A binder for this site on a bacterial 2Fe-2S ferredoxin-type domain-containing protein faces a mixed chemical problem. Helices and an adjoining loop present greasy side chains among charged and polar ones, and covering such a surface means replacing the hydrogen bonds that water supplies.

The target sequence is: MFGWSCGIQMLTPIHFNGERRSVEADQQSPLLYALRHQLQSKGTRFGCGSGHCGACHVSLNGRAVASCDTPLGSVANQTVETVEHLVASQVGAVVRQSFIDVQAAQCGYCINGILVSVIVMFQQTLQPDQDRVLAALDRHLCRCGAHSRIIKAVDLAKQRLAMLNSQVPVDA

The starting binder, a nanobody, is: QLQLVESGGGLVQAGGSMRLSCAASRNIGNDLVGWHRQAPGKQRELVAKILLELTIYADSVKGRFTISRDNTKNTVYLQMNSLKVEDTAVYYCAAFDFRESRSYWGQGTQVTVSS

Modelled complex:
Amino acid sequence: MFGWSCGIQMLTPIHFNGERRSVEADQQSPLLYALRHQLQSKGTRFGCGSGHCGACHVSLNGRAVASCDTPLGSVANQTVETVEHLVASQVGAVVRQSFIDVQAAQCGYCINGILVSVIVMFQQTLQPDQDRVLAALDRHLCRCGAHSRIIKAVDLAKQRLAMLNSQVPVDA
Amino acid sequence: QLQLVESGGGLVQAGGSMRLSCAASRNIGNDLVGWHRQAPGKQRELVAKILLELTIYADSVKGRFTISRDNTKNTVYLQMNSLKVEDTAVYYCAAFDFRESRSYWGQGTQVTVSS
Repeated sequence: MFGWSCGIQMLTPIHFNGERRSVEADQQSPLLYALRHQLQSKGTRFGCGSGHCGACHVSLNGRAVASCDTPLGSVANQTVETVEHLVASQVGAVVRQSFIDVQAAQCGYCINGILVSVIVMFQQTLQPDQDRVLAALDRHLCRCGAHSRIIKAVDLAKQRLAMLNSQVPVDA
Repeated sequence: QLQLVESGGGLVQAGGSMRLSCAASRNIGNDLVGWHRQAPGKQRELVAKILLELTIYADSVKGRFTISRDNTKNTVYLQMNSLKVEDTAVYYCAAFDFRESRSYWGQGTQVTVSS
């Protein structure tokens, strides 16, 4: 009749957003497509077309990766977390609110990818130094002029996480 | 400028319950807000603190006390259950304003737990 399907469809088990799931698709297809179409991740987005905004970023085993460049088969039995799950965490909630509070969402389409990278960074250390912050943002640098506000949002989140997790009284 | 006024303190029998309120003169939904207490002859200690929806409790009150907030009333609460004589103290509300990097304190409310 016609050859609309190609590639071998295989079942790929993943730990998705705290749940065990399986995806039936071509092992060479981008993880992004499985996330959006079979796993219903509305927060993981295709990028701005330049490859620099990082809108497709997710957490893979606690590291930020571009899901558009990650083959589905390569994440078998691994942990994948998307922005909508990450922002529900304690760290993620503080990060997201800090971005809102400093109005760091001027590149609204890219913001979800930036949030993934920043939350993953804070999950590794609550007190990242400047080099670590710049490394986390390296793939997300946009030409829209939001860079300074994003840095301010990260600094506010860092301060909030430090004050929240301290066991000492609120300072007089 | 931020003013904090505590209320709800008083005398309660051991095993009883009491709710403290901390009314703020402005919205404090993005501030770190905490309850502290000072018993006679003791240093002031943290009881509980809240930032956004996240809460931290001192070990001595965990499971008995609950901090909460109503942003429509600019008010933070401390629900105290299963009260013990050792919970007797002056309870203070405090808030840290991240924009000013400054703390504000209420004048305190006495809680006395009788045996």

All structures and binding effects described here are computed, and none is measured in a laboratory. Residues are numbered sequentially along each chain, without an antibody numbering scheme. Each variant is compared with the baseline, the best design up to that point.

## Variant 1: F96M

The swap replaces Phe96, in the binder's CDR3 loop, with flexible methionine. The starting design has no reliable bound structure, so its contacts are unknown. With F96M in place, the target is predicted to be engaged worse than by the baseline. The variant also lacks a dependable pose, leaving the loss unexplained.

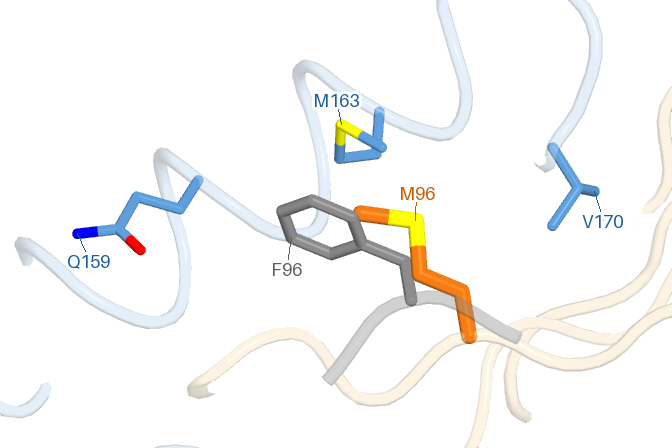
F96M near target Gln159, Met163 and Val170, with the old side chain gray, the new one orange and target residues blue. Each close-up shows one of several predicted models, with close polar atoms joined by dashes; the discussion ignores those that don't recur across predictions.

## Variant 2: F96T

The same phenylalanine becomes small, polar threonine. What F96T does is reduce predicted binding. No trustworthy pose emerges, but the two losses together suggest that the aromatic ring is useful.

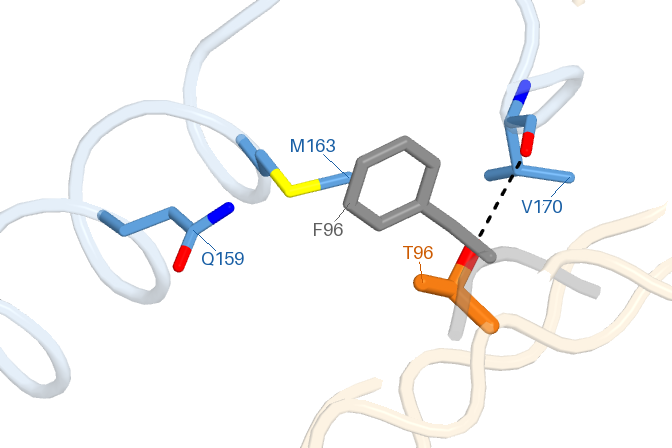
F96T near target Gln159, Met163 and Val170.

## Variant 3: L32N

Leu32 in CDR1 becomes asparagine, similar in size but polar. The model says L32N weakens the interface. Lost hydrophobic surface is a possible cause, though the binder's placement remains uncertain.

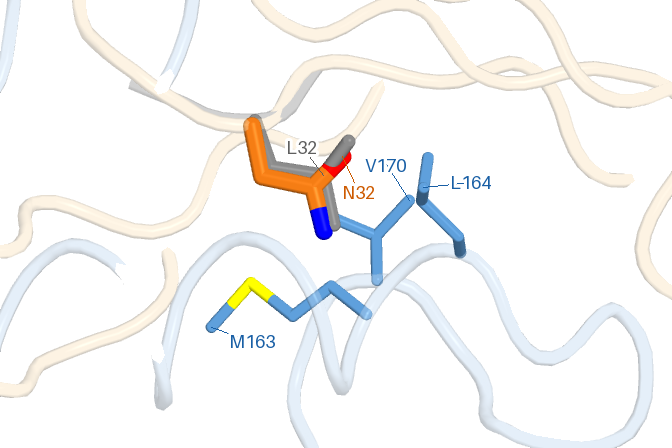
L32N near target Met163, Leu164 and Val170.

## Variant 4: L54Y

Leu54 in CDR2 gives way to the larger, aromatic tyrosine. Against the baseline, L54Y likely loses on computed binding. There is no reliable structure to show why.

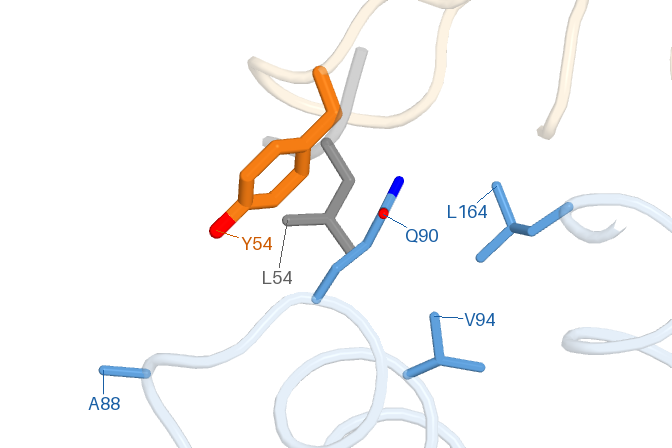
L54Y near target Ala88, Gln90, Val94 and Leu164.

## Variant 5: N30Q

Asn30 in CDR1 becomes glutamine, keeping its amide and gaining a methylene. N30Q weakens predicted binding. The added length may be unwelcome, although the geometry is unresolved.

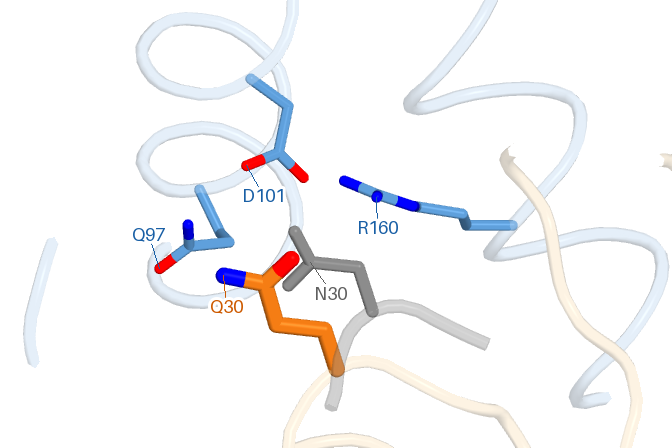
N30Q near target Gln97, Asp101 and Arg160.

## Variant 6: F98D

Phe98 in CDR3 trades its ring for a carboxylate. Consider this swap, which tends to worsen modelled binding. Without a settled pose, the missing ring and the new charge are equally plausible causes. The starting design remains the baseline.

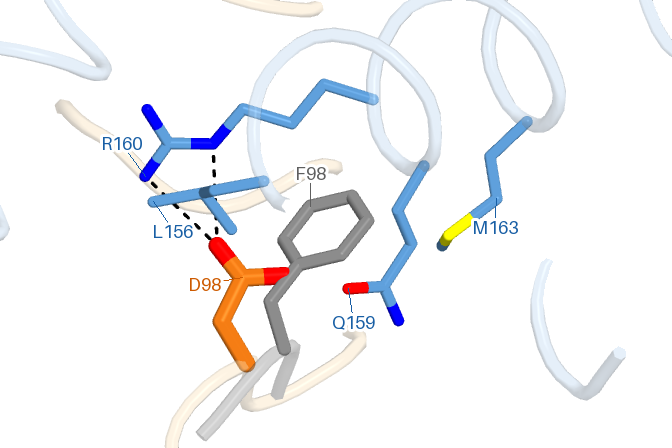
F98D near target Leu156, Gln159, Arg160 and Met163.

## Variant 7: N30S

The binder's Asn30, whose partners are unknown, shrinks to serine. With N30S in place, the target is predicted to be engaged better, and this variant becomes the baseline.

A credible pose now appears. Ser30 hydrogen-bonds to target Asp101 and makes a backbone hydrogen bond with target Arg160. A hydroxyl on a short side chain probably fits beside the carboxylate more easily than either amide does.

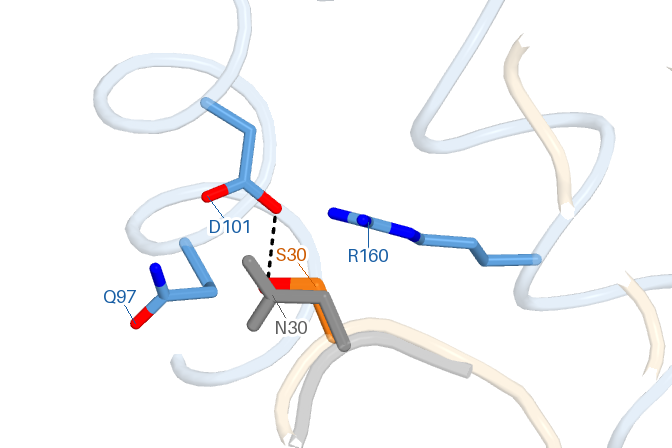
N30S near target Gln97, Asp101 and Arg160.

## Variant 8: L54E

The binder's Leu54, which rests against target Gln90 and Leu164, becomes glutamate. What L54E does is sharply reduce predicted binding. The binder can no longer be placed reliably. Burying a charge against leucine is probably costly, and the earlier loss with tyrosine suggests that shape matters too.

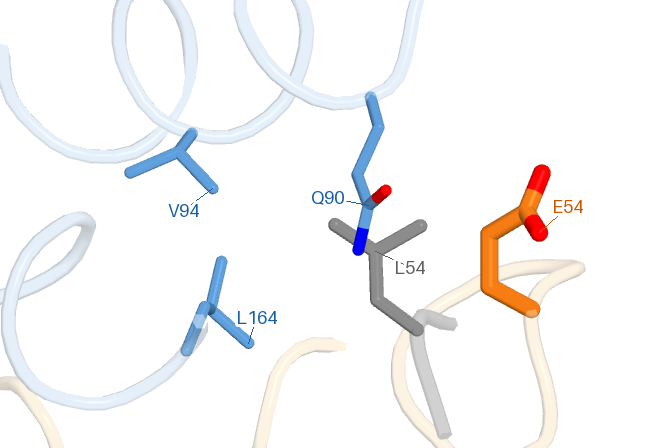
L54E near target Gln90, Val94 and Leu164.

## Variant 9: L52V and F96W

Leu52 in CDR2, lying against target Val94 and Gln97, shortens to valine, while Phe96, against target Met163, grows to tryptophan. The model says the pair weakens the interface.

Val52 meets target Ala93 and Gln97, and Trp96 reaches target Val170 as well as Met163. However, binder Leu32 loses its contact with Val170, and framework His36 loses its hydrogen bond to that residue's backbone. The larger ring may displace the target loop, but neither swap is tested alone.

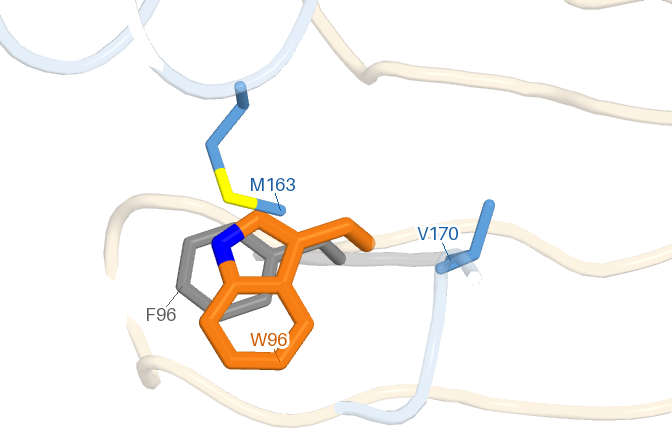
F96W near target Met163 and Val170.

## Variant 10: I56R

Ile56 in CDR2, which touches target Leu164, becomes arginine. Against the baseline, I56R likely wins on computed binding, and it is carried forward. Arg56 keeps the Leu164 contact and adds a hydrogen bond to target Asn165. Its hydrocarbon stem appears to stand in for isoleucine while its guanidinium tip reaches a polar partner.

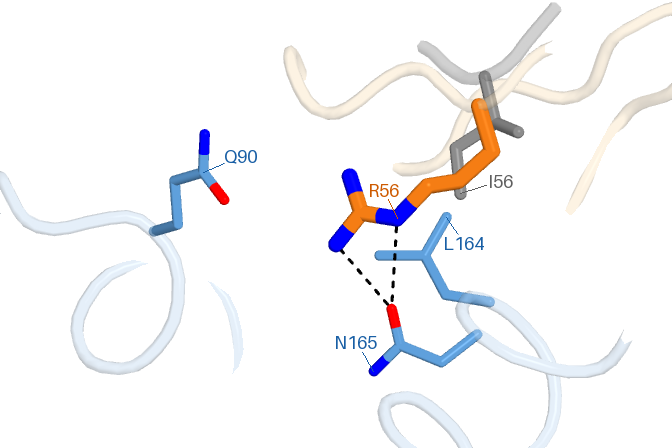
I56R near target Gln90, Leu164 and Asn165.

## Variant 11: E100R

Glu100 in CDR3 has no lasting contact with the target, and arginine reverses its charge. E100R leaves predicted binding essentially unchanged and is not kept. Arg100 finds no partner either, which probably explains the indifference, although binder Lys49 loses a hydrogen bond to the backbone of target Leu164.

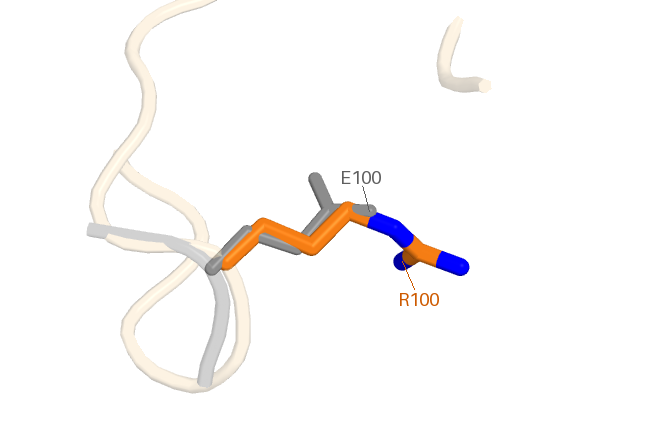
E100R, with no target residue near enough to draw.

## Variant 12: F96Y and R99L

In CDR3, Phe96 sits against target Met163 and gains a hydroxyl, while Arg99 grazes target Asp101 and becomes leucine. Consider this pair, which tends to improve modelled binding. Both swaps join the baseline.

Tyr96 stays on Met163, and Leu99 only brushes target Leu156. These contacts do not account for the gain, and the credit cannot be assigned to either swap.

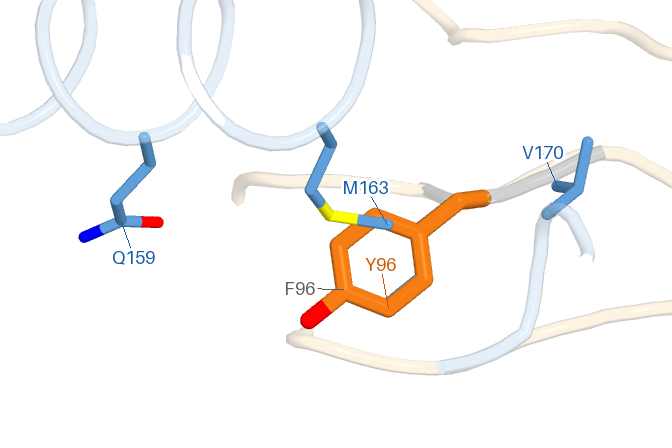
F96Y near target Gln159, Met163 and Val170.

## Variant 13: S103N

Ser103 in CDR3, in contact with target Asp171, becomes asparagine. With S103N in place, the target is predicted to be engaged about as well as by the baseline, so serine stays. Asn103 touches both Asp171 and Val170 of the target, while binder Ala94 loses Val170, perhaps an even exchange.

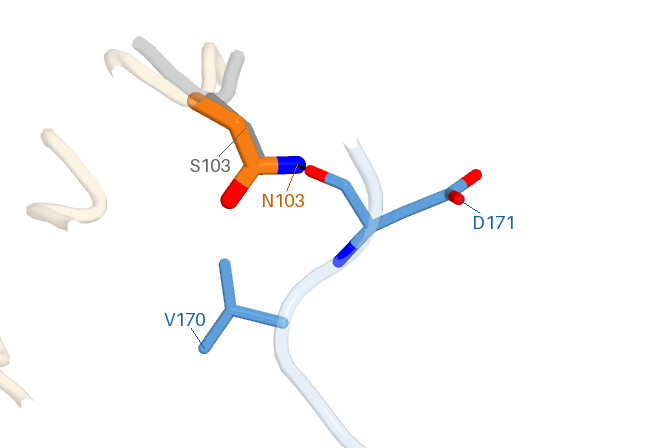
S103N near target Val170 and Asp171.

## Variant 14: L32A and A95Y

The binder's Leu32, nestled among target Met163, Leu164 and Val170, is cut back to alanine. Ala95 in CDR3, just within reach of Val170, becomes tyrosine. What the pair does is greatly reduce predicted binding.

Ala32 only skims Met163, and Tyr95 has no consistent partner. Binder Ser30 loses both its hydrogen bonds, and Arg56 switches from target Asn165 to Gln90. A new salt bridge from binder Asp31 to target Arg160 and a contact from binder Leu51 to Leu164 do not compensate. Removing a hydrophobic anchor would fit the L32N result, but the tyrosine may share the blame.

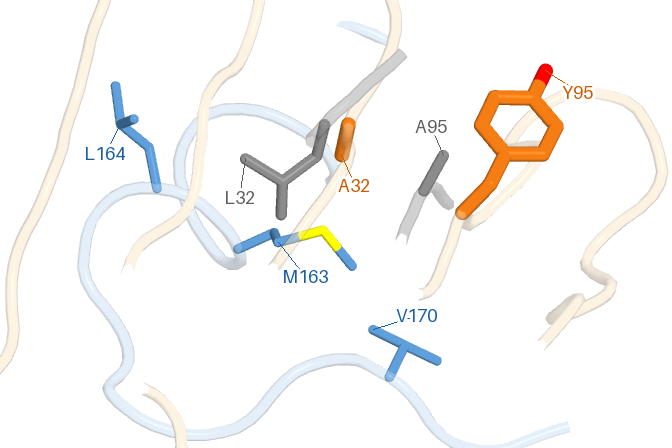
L32A and A95Y near target Met163, Leu164 and Val170.

## Variant 15: S30L

Leucine replaces the binder's Ser30, which is hydrogen-bonded to target Asp101 and Arg160. S30L severely weakens predicted binding.

Leu30 keeps the backbone bond with Arg160 and presses against target Gln97 and Asp101, but the hydrogen bond to Asp101 is gone. Binder Lys49 also loses its bond to target Leu164, while binder Tyr96 picks up target Val170. Covering a carboxylate without offering it a donor is the likely penalty.

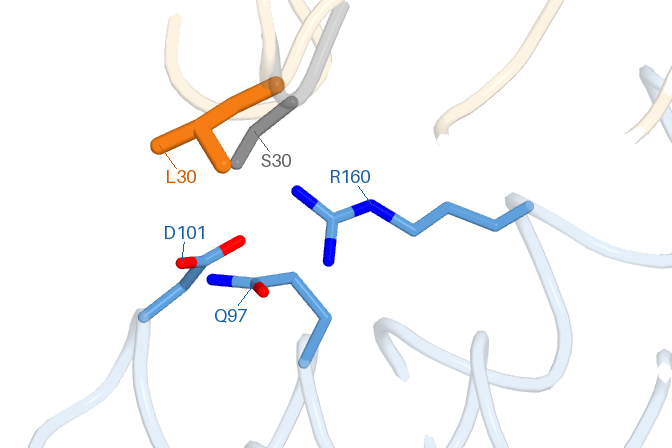
S30L near target Gln97, Asp101 and Arg160.

## Variant 16: A94I and L99I

Two CDR3 residues become isoleucine: Ala94, which contacts target Val170, and Leu99, at the fringe of target Leu156. Against the baseline, the pair likely ties on computed binding and is not retained. Both positions keep their contacts, and binder Tyr96 also reaches Val170, so there seems to be room for these aliphatic shapes without much reward.

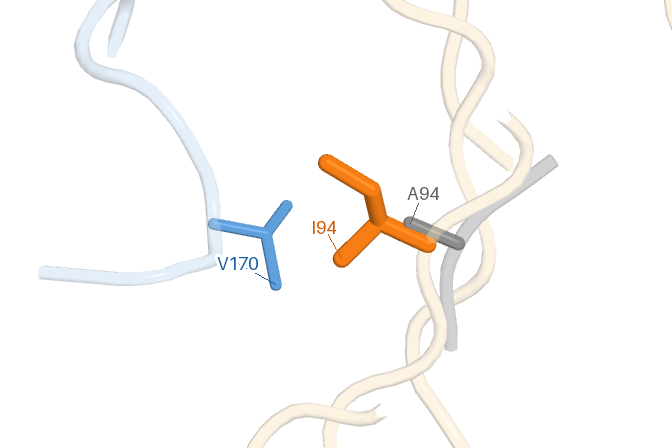
A94I near target Val170.

## Variant 17: F98L

The binder's Phe98, spread across target Leu156, Gln159, Arg160 and Met163, becomes leucine. F98L weakens predicted binding.

Leu98 no longer reaches Leu156. Binder His36 and Ala94 lose their hold on target Val170, although binder Tyr96 gains that residue and binder Leu51 gains target Val94 and Leu164. Since aspartate also fares worse here, this helical face probably favors a broad ring.

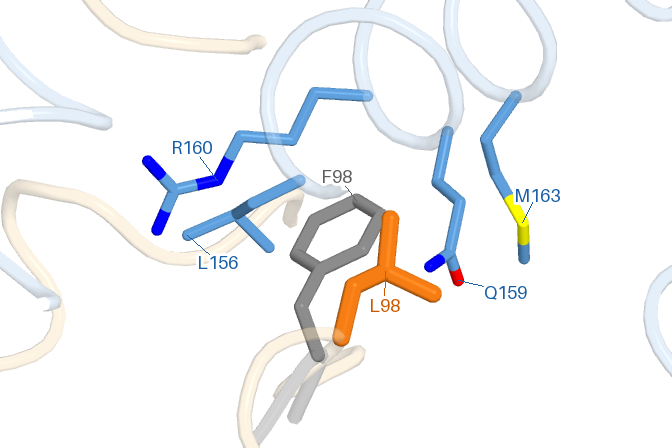
F98L near target Leu156, Gln159, Arg160 and Met163.

## What the target asks of a binder

The best design overall is variant 12, carrying N30S, I56R, F96Y and R99L. It is predicted to bind far better than the start, with moderate confidence in the modelled interface.

Its sequence is: QLQLVESGGGLVQAGGSMRLSCAASRNIGSDLVGWHRQAPGKQRELVAKILLELTRYADSVKGRFTISRDNTKNTVYLQMNSLKVEDTAVYYCAAYDFLESRSYWGQGTQVTVSS

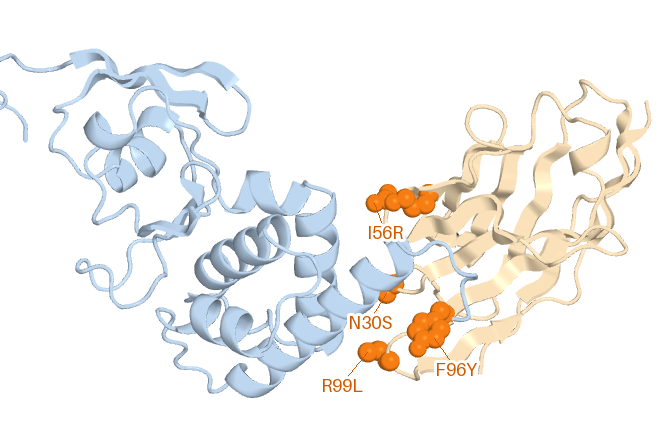
The final complex, with the target pale blue, the binder pale orange and the side chains that differ from the start as orange spheres.

The predictions favor hydrophobic cover for target Met163, Leu164 and Val170 and their surroundings. On the binder, that means leucine at 32 and 54, phenylalanine at 98, and a single aromatic ring at 96, at best tyrosine together with Leu99.

Around this core, they favor well-placed hydrogen-bond donors: a small serine at 30 for target Asp101, and a long arginine at 56 for target Asn165. Binder His36 and Lys49 bond to the target backbone, though neither is varied. Binder positions 94, 99, 100 and 103 appear more permissive.

The changes to avoid, by these predictions, are bulk at 30, a polar side chain at 32, glutamate or tyrosine at 54, and loss of the ring at 96 or 98, along with the pairings of L52V with F96W and L32A with A95Y.